The target is a helix-turn-helix type 11 domain-containing protein from the Parcubacteria group.

Target sequence: MGICGFVLDQTVQKQDNKQKILDLLQGKGELSNSDIRAVLAVSRRSAVNYTTELEKEGKIEQVGDIGRGVVYRPQK

Starting nanobody, numbered sequentially along the chain: QVQLVESGGGLVQAGGSLRLSCAASGSLSNVASTGWYRQAPGKQRELVAAIFFSGRITYADSVKGRFTLSRDNAKNTVYLQMNSLKPEDTAVYYCNVFAEGLYWGQGTQVTVSS

Here is the predicted structure of the unmutated complex.
């Protein structure tokens, strides 16, 4: 796996995991960080990275204080 | 209260097949996902396969083309067909349902010998 292939693999994995979060929100309406970690089987840091990117993309919104008692909802 | 009952694990030689079943007792609503996870000794739990509310199915890269997730709504049961098994598939396999909360089965041991 070359450098280019490594970057593409990480990008594909990231997009897959972000899509899983969006799929969960279709069924649930809101998610906590712990829900994401449990279902995706990923670390806290990874879950934060995914939700941060989805917020920047305008696909989800955070409700509550950053890092405490927060949940994520689909942005309309 | 919902209970998940897993079955179908066991000992099998490399290249063999097993079919895992996960039957839910009780009523579930607003199911966001149903899936199979596995954990080998000393390793972190990993997602093997899941079906989401949207109907989309995902598989771990390590099992794509070998494992198939299916659902029988009439029996309230989810299946994992595992073909071309390898020793590295050895783990305890857990069924999970994410609905009003996270529900986990008891786990079923799968052991693949070379």
């Amino acid at each position: 796996m070359g450098i280019c292939g490594f970057v593409l693999d990480q990008t594909v994995q990231k997009q897959d995991n972000k899509q899983k979060i969006l799929d969960l929100l279709q069924g649930k309406g809101e998610l906590s960080n712990s829900d994401i970690r449990a279902v995706l089987a990923v670390s806290r840091r990874s879950a934060v990275n995914y939700t941060t990117e989805l917020e920047k993309e305008g696909k989800i919104e955070q409700v509550g204080d950053i890092g405490r008692g927060v949940v994520y909802r689909p942005q309309k | 209260q919902v209970q998940l009952v897993e079955s179908g694990g066991g000992l099998v030689q490399a290249g063999g097949s097993l079919r895992l079943s996960c039957a839910a007792s009780g009523s579930l609503s607003n199911v966001a996902s149903t899936g199979w996870y596995r954990q080998a000794p000393g390793k972190q739990r990993e997602l093997v396969a899941a079906i989401f509310f949207s109907g989309r199915i995902t598989y771990a890269d390590s099992v794509k083309g070998r494992f198939t997730l299916s659902r029988d709504n009439a029996k309230n049961t989810v299946y994992l067909q595992m073909n071309s098994l390898k020793p590295e598939d050895t783990a305890v396999y857990y069924c999970n349902v994410f609905a009003e909360g996270l529900y986990w089965g008891q786990g079923t041991q799968v052991t693949v010998s070379s």

Every structure and binding outcome described here is a computational prediction, not a measurement.

The first trial puts threonine in place of the binder's Ser33 (CDR1), which grazes target Leu24 and Val39, and tyrosine in place of Phe52 (CDR2), which rests against target Lys20, Asp23 and Leu24. The predicted hold on the target is much looser, and the starting design stays. No reliable complex emerges. A hydroxyl may be hard to bury at position 52, although the bulkier threonine could also be responsible.

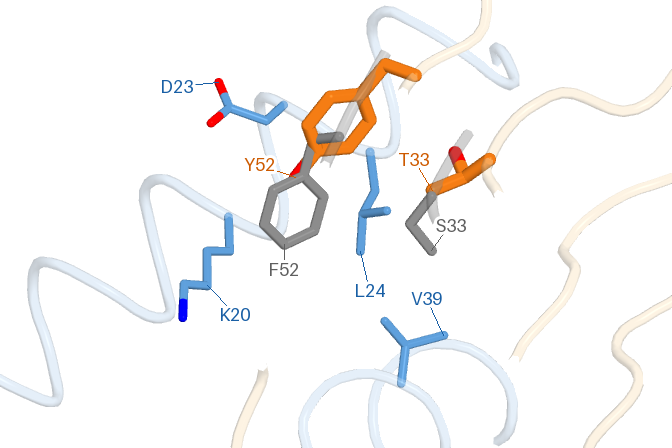
Tyrosine at binder position 52 and threonine at 33 near target Lys20, Asp23, Leu24 and Val39, with old side chains gray, new ones orange and target residues blue. These views use one predicted model apiece and draw its polar contacts as dashes; only those that persist from model to model count as bonds in the text.

Trial 2 places phenylalanine at Arg56 (CDR2), which forms a salt bridge with target Asp23, and valine at Ala99 (CDR3), which brushes target Lys28. The computed consequence for complex formation is a loss, and neither mutation is kept. Phe56 leans on target Lys20, and new hydrogen bonds link binder Ser54, Thr58 and the Val99 backbone to target Asp23, Lys20 and Lys28, respectively. Binder Phe52, however, stops touching Asp23, so the ring at 56 may disturb neighboring packing.

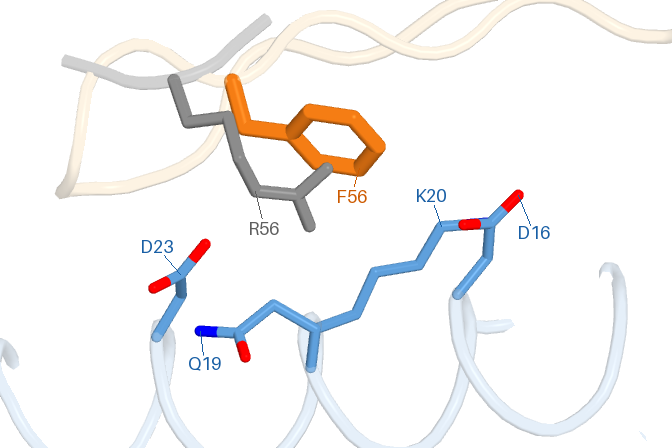
Phenylalanine in place of binder Arg56, with target Asp16, Gln19, Lys20 and Asp23.

Trial 3 combines isoleucine in place of Val31 (CDR1), which has no lasting target contact, alanine in place of Ser33, and leucine in place of Phe98 (CDR3), which lies against target Leu24, Lys28, Leu31, Asp35 and Val39. The predicted effect on binding is positive, and this becomes the best design so far. Ile31 and Ala33 behave like their predecessors, while Leu98 keeps all its partners except Leu31. The binder's Ala99 backbone gains a hydrogen bond to target Lys28, and its Arg45 loses one to the target's Ala38 backbone. Smaller nonpolar side chains may fit better near Leu24 and Val39, but the mutations' contributions cannot be separated.

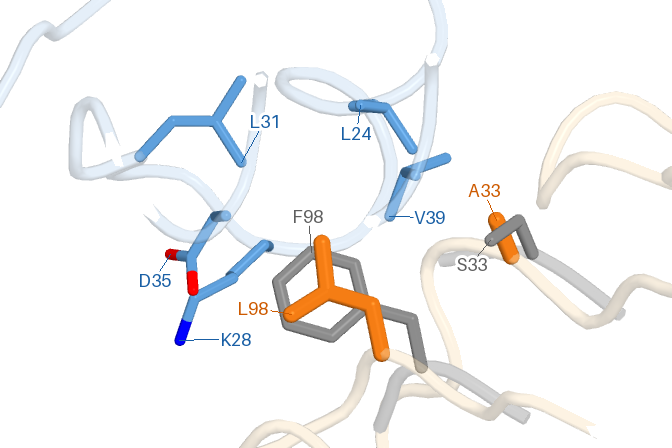
Leucine at binder position 98 and alanine at 33, with target Leu24, Lys28, Leu31, Asp35 and Val39.

Trial 4 introduces leucine in place of Ala33, at the edge of target Leu24 and Val39, and aspartate in place of the closely packed Phe52. Predicted affinity falls sharply, and the trial 3 design stands. The binder has no dependable placement. Aspartate plausibly removes hydrophobic cover from target Leu24 while bringing a like charge toward Asp23, and leucine may add crowding.

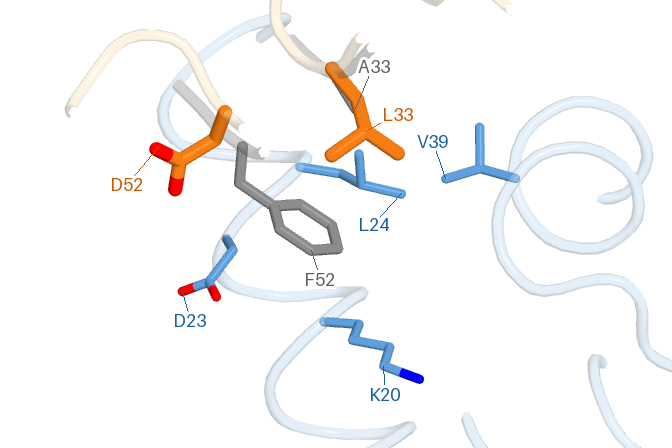
Aspartate at binder position 52 and leucine at 33, overlaid on the earlier pose beside target Lys20, Asp23, Leu24 and Val39.

Trial 5 puts phenylalanine in place of Ala33, serine in place of Asn96 and arginine in place of Leu102. The latter two are in CDR3, where Asn96 skims target Val39 and Leu102 sits against target Ala38. The modelled grip is far looser, so the set is dropped. Ser96 loses its contact, but Phe33 packs against target Leu24 and Val39, and Arg102 touches Ala38, hydrogen-bonds to Ser34 and forms a salt bridge with Asp35. These added contacts do not explain the result.

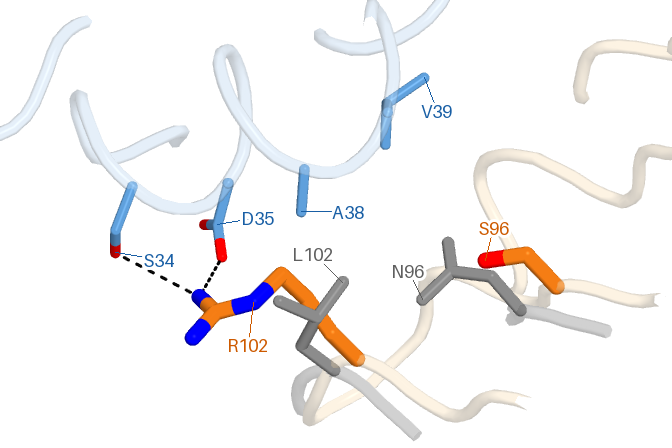
Arginine at binder position 102 and serine at 96, with target Ser34, Asp35, Ala38 and Val39.

In trial 6, tyrosine replaces Glu100 (CDR3), which lightly touches target Lys28, and asparagine replaces Leu102, the partner of target Ala38. The predicted consequence is a large loss in complex formation, and both are discarded. The binding geometry is unresolved. The pair may forfeit both a charge attraction to Lys28 and a nonpolar contact with Ala38.

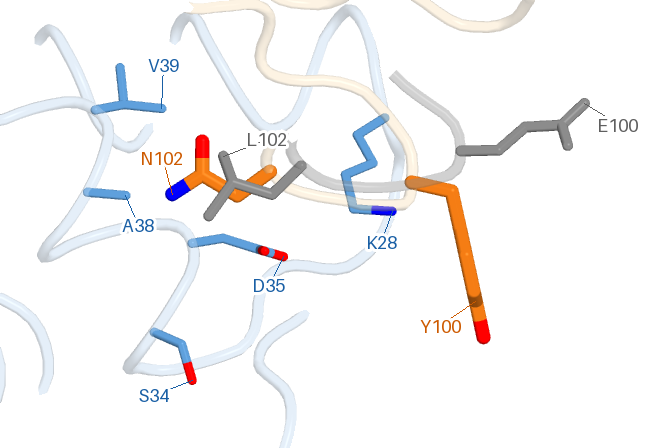
Asparagine at binder position 102 and tyrosine at 100, overlaid on the earlier pose near target Lys28, Asp35 and Ala38.

Trial 7 has tryptophan in place of Phe53 (CDR2), which lies over target Gln26 and Gly27, isoleucine in place of Leu98, which contacts target Leu24, Lys28, Asp35 and Val39, and arginine in place of Glu100. The computed effect on binding is strongly negative, and none is retained. No trustworthy pose is found. The larger ring or differently branched isoleucine may fit poorly, and arginine could repel Lys28.

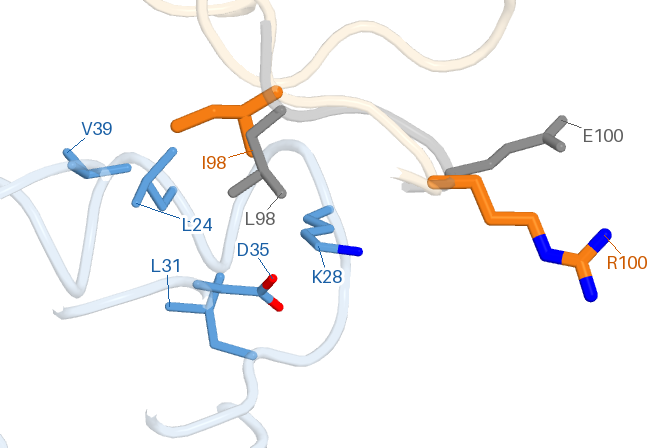
Isoleucine at binder position 98 and arginine at 100, with target Leu24, Lys28, Leu31, Asp35 and Val39.

Trial 8 restores serine in place of Ala33, puts serine in place of Phe53, the ring over target Gly27, and again puts arginine in place of Glu100. Expected affinity drops steeply, leaving the trial 3 design ahead. Ser33 and Arg100 keep their predecessors' faint contacts, Ser53 only grazes target Asp23, Gln26 and Gly27, and binder Ala99 loses its hydrogen bond to target Lys28. Glycine leaves the helix surface open to a flat ring, and serine is probably too small to cover it.

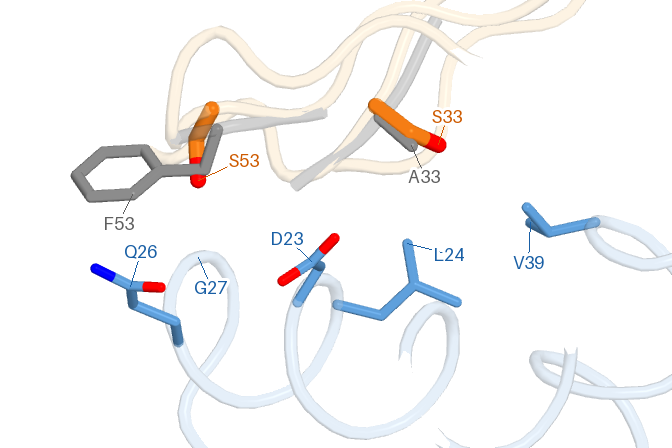
Serines at binder positions 53 and 33, with target Asp23, Leu24, Gln26, Gly27 and Val39.

Trial 9 repeats serine in place of Phe53 and arginine in place of Glu100, adding aspartate in place of Ser54 (CDR2), which brushes target Asp23 and Gln26. The predicted hold is much weaker, and the variant is set aside. Its position on the target is uncertain. Besides losing the ring, it may suffer repulsion between binder Asp54 and target Asp23.

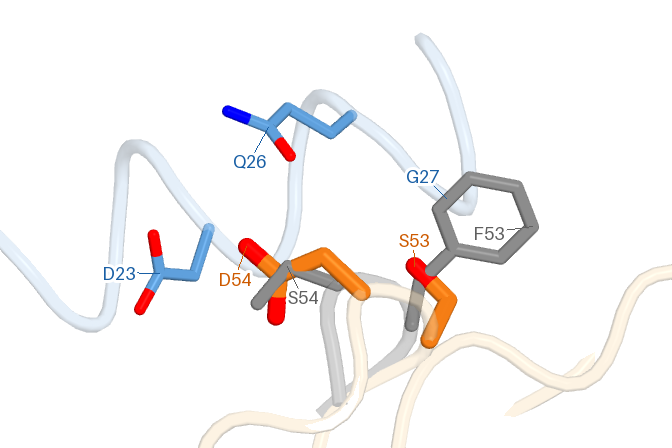
Serine at binder position 53 and aspartate at 54, overlaid on the earlier pose beside target Asp23, Gln26 and Gly27.

Trial 10 places leucine at Asn30 (CDR1), which skims target Gly27, histidine at Leu98 and phenylalanine at Leu102, the leucines that meet target Val39 and Ala38. The modelled result for complex formation is a heavy loss, and nothing carries forward. Without a credible pose the cause is unclear, though polar histidine may suit the surface around target Leu24 and Val39 poorly.

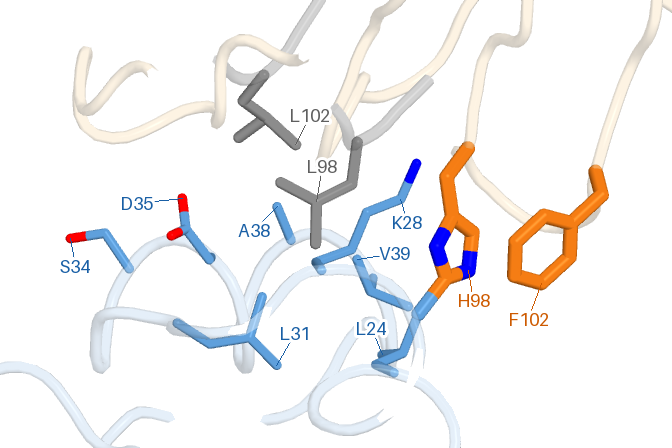
Histidine at binder position 98 and phenylalanine at 102, with target Leu24, Lys28, Asp35, Ala38 and Val39.

Trial 11 puts threonine in place of Arg56, which now forms salt bridges with target Asp16 and Asp23, and glycine in place of Thr58 (CDR2), which rests on target Lys20. The effect on predicted binding is positive, making this the best design so far. Thr56 only brushes Asp23, Gly58 has no persistent contact, and binder Ala99 loses its hydrogen bond to target Lys28. However, binder Phe52 now also reaches target Val39 and Leu40, and the Phe53 backbone hydrogen-bonds to Asp23. Shorter side chains may let CDR2 settle closer. The salt bridges appear dispensable, so their removal alone is unlikely to explain trial 2.

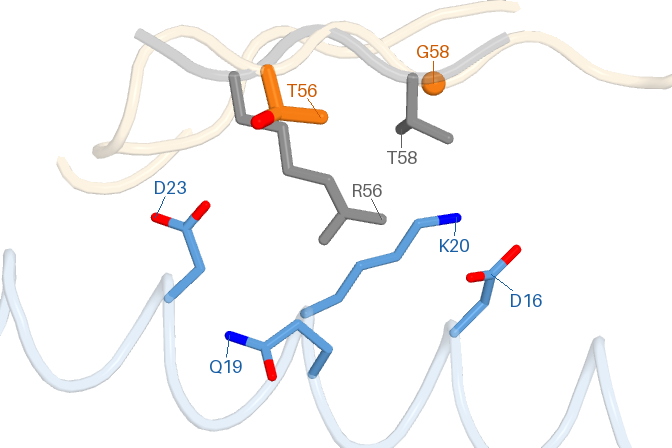
Threonine at binder position 56 and glycine at 58, with target Asp16, Gln19, Lys20 and Asp23.

Trial 12 introduces lysine in place of Asn30, beside target Gly27, and leucine in place of Phe53, which now covers target Asp23, Gln26 and Gly27. Computed affinity falls a long way, and the trial 11 design stays. Both new residues touch Gly27, but position 53 loses its other contacts, and the backbones of binder residues 53 and 54 no longer hydrogen-bond to Asp23. The phenyl ring may help hold the loop where those bonds can form.

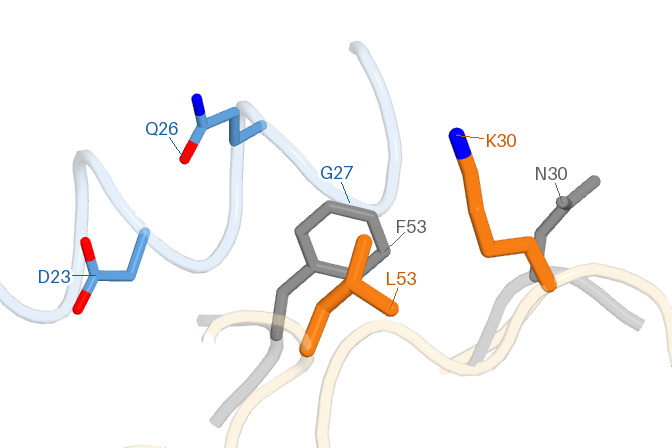
Leucine at binder position 53 and lysine at 30, with target Asp23, Gln26 and Gly27.

Trial 13 has valine in place of Phe53, phenylalanine back in place of Leu98, which now contacts target Lys28, Asp35 and Val39, and aspartate in place of Leu102, next to target Ala38. The predicted grip loosens greatly, and all are dropped. No convincing complex forms in the model. Phe98 was compatible with the starting pose, so the lost ring at 53 or an acid near target Asp35 is the likelier cause.

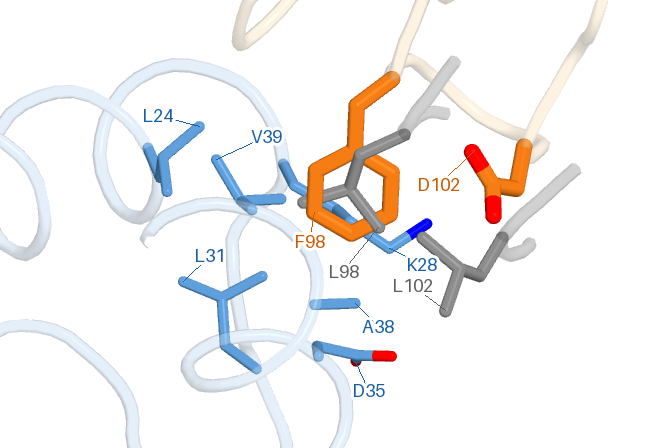
Phenylalanine at binder position 98 and aspartate at 102, with target Lys28, Asp35, Ala38 and Val39.

In trial 14, tyrosine replaces both Phe53, over target Gly27, and Glu100, at the fringe of target Lys28. The expected consequence for the complex is a major loss, and the pair is not kept. The pose is undetermined. Because Tyr100 also appears in trial 6, the added hydroxyl at 53 cannot be singled out.

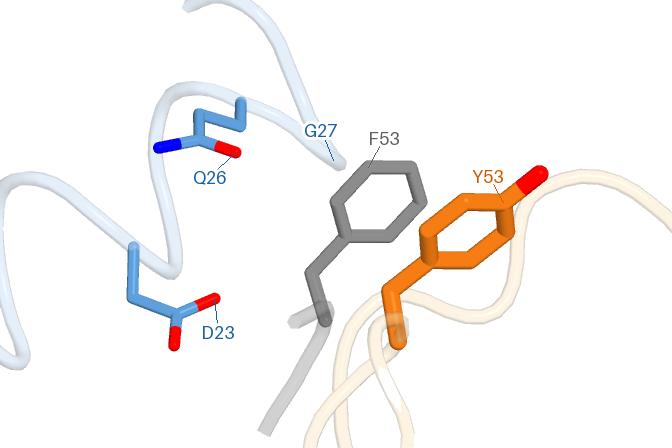
Tyrosine in place of binder Phe53, overlaid on the earlier pose beside target Asp23, Gln26 and Gly27.

Trial 15 combines leucine in place of Asn30 and tryptophan in place of Phe53, both by target Gly27, with methionine in place of Asn96, by target Val39. The modelled effect on binding is strongly negative, and the best design so far is unchanged. As in trial 7, a variant with Trp53 cannot be placed reliably, which suggests, without establishing, that the ring is too large.

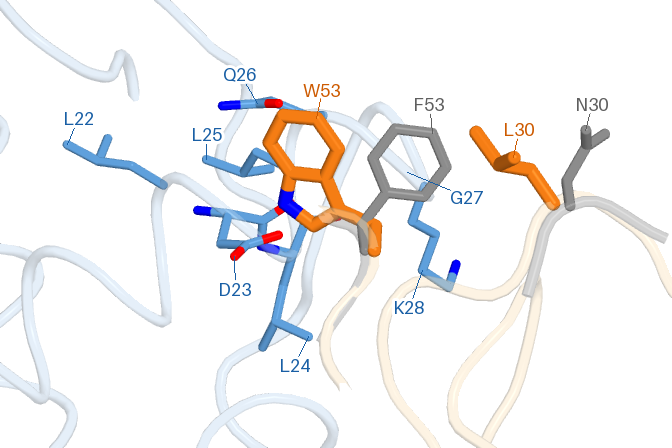
Tryptophan at binder position 53 and leucine at 30, overlaid on the earlier pose along target Leu22 to Lys28.

Trial 16 introduces glutamate in place of Ser54, whose backbone and side chain now hydrogen-bond to target Asp23, and tyrosine in place of Asn96, which skims target Val39. Predicted affinity declines sharply, and both are discarded. No clear binding mode emerges. Glutamate would exchange a hydrogen-bond donor for a charge that repels Asp23, although the bulk of tyrosine may contribute.

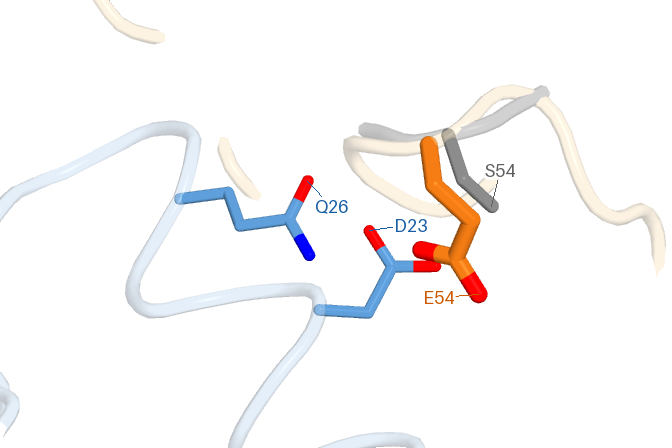
Glutamate in place of binder Ser54, overlaid on the earlier pose beside target Asp23 and Gln26.

Trial 17 puts threonine in place of both Asn30 and Ser54, and leucine in place of Phe52, which spans target Lys20, Asp23, Leu24, Val39 and Leu40. The computed hold is far looser, so the trial 11 design remains. The binder adopts a different pose in which none of the new residues keeps a regular target contact. Leucine may be too small to anchor the original pose, or threonine may disturb the bonding to Asp23.

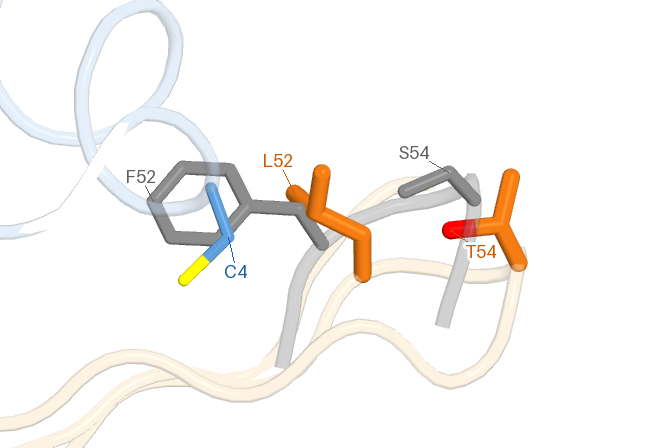
Leucine at binder position 52 and threonine at 54, with the previous binder overlaid on the new pose and target Cys4 drawn.

Trial 18 places aspartate at Phe53, which covers target Asp23, Gln26 and Gly27, and tyrosine at Leu102, which meets target Ala38. The predicted outcome for complex formation is a large loss, and neither is adopted. The model offers no dependable pose. Aspartate removes the ring and probably repels Asp23, while the tyrosine's share is unknown.

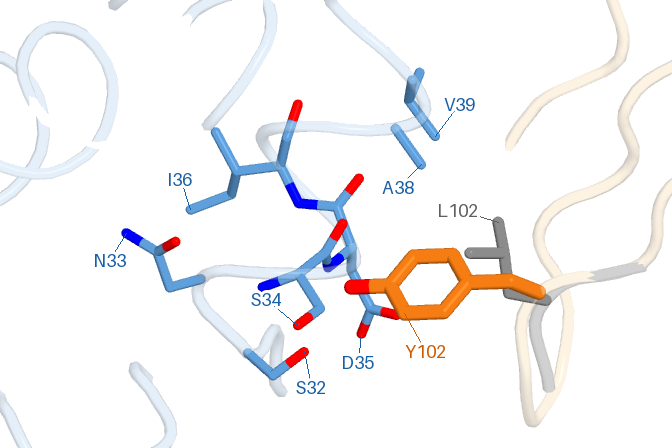
Tyrosine in place of binder Leu102, overlaid on the earlier pose near target Ser34, Asp35, Ala38 and Val39.

The best design overall comes from trial 11 and carries Ile31, Ala33, Thr56, Gly58 and Leu98. It is predicted to bind better than the starting nanobody, with moderate confidence in its interface.

Final sequence: QVQLVESGGGLVQAGGSLRLSCAASGSLSNIAATGWYRQAPGKQRELVAAIFFSGTIGYADSVKGRFTLSRDNAKNTVYLQMNSLKPEDTAVYYCNVLAEGLYWGQGTQVTVSS

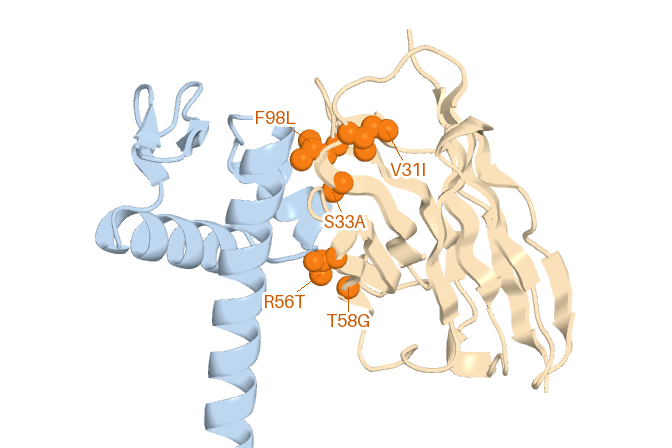
The final complex, with the target pale blue, the binder pale orange and side chains that differ from the start as orange spheres.

For this target, the predictions favor a largely nonpolar interface with neutral hydrogen-bond donors facing Asp23. In CDR2, they favor phenylalanine at 52, spanning target Lys20, Asp23, Leu24, Val39 and Leu40, phenylalanine at 53 over Gln26 and Gly27, and serine at 54, which joins the backbone of 53 in bonding to Asp23. Small side chains at 56 and 58 appear to support this arrangement. In CDR3, they favor leucine at 98 against target Lys28, Asp35 and Val39, and leucine at 102 against Ala38. The binder's Ala32 meets target Gly27, its framework Trp104 meets Ala38, and its framework Tyr37 contacts Val39 and Ala41 and hydrogen-bonds to the Val39 backbone, though these positions are untested.

The predictions disfavor replacing either CDR2 phenylalanine, placing acids near target Asp23, enlarging binder Ala33, and exchanging Asn96, Glu100 or Leu102 for the residues tried. Because every trial combines mutations, these preferences are inferred from patterns. Added salt bridges and contacts do not by themselves signal better predicted binding.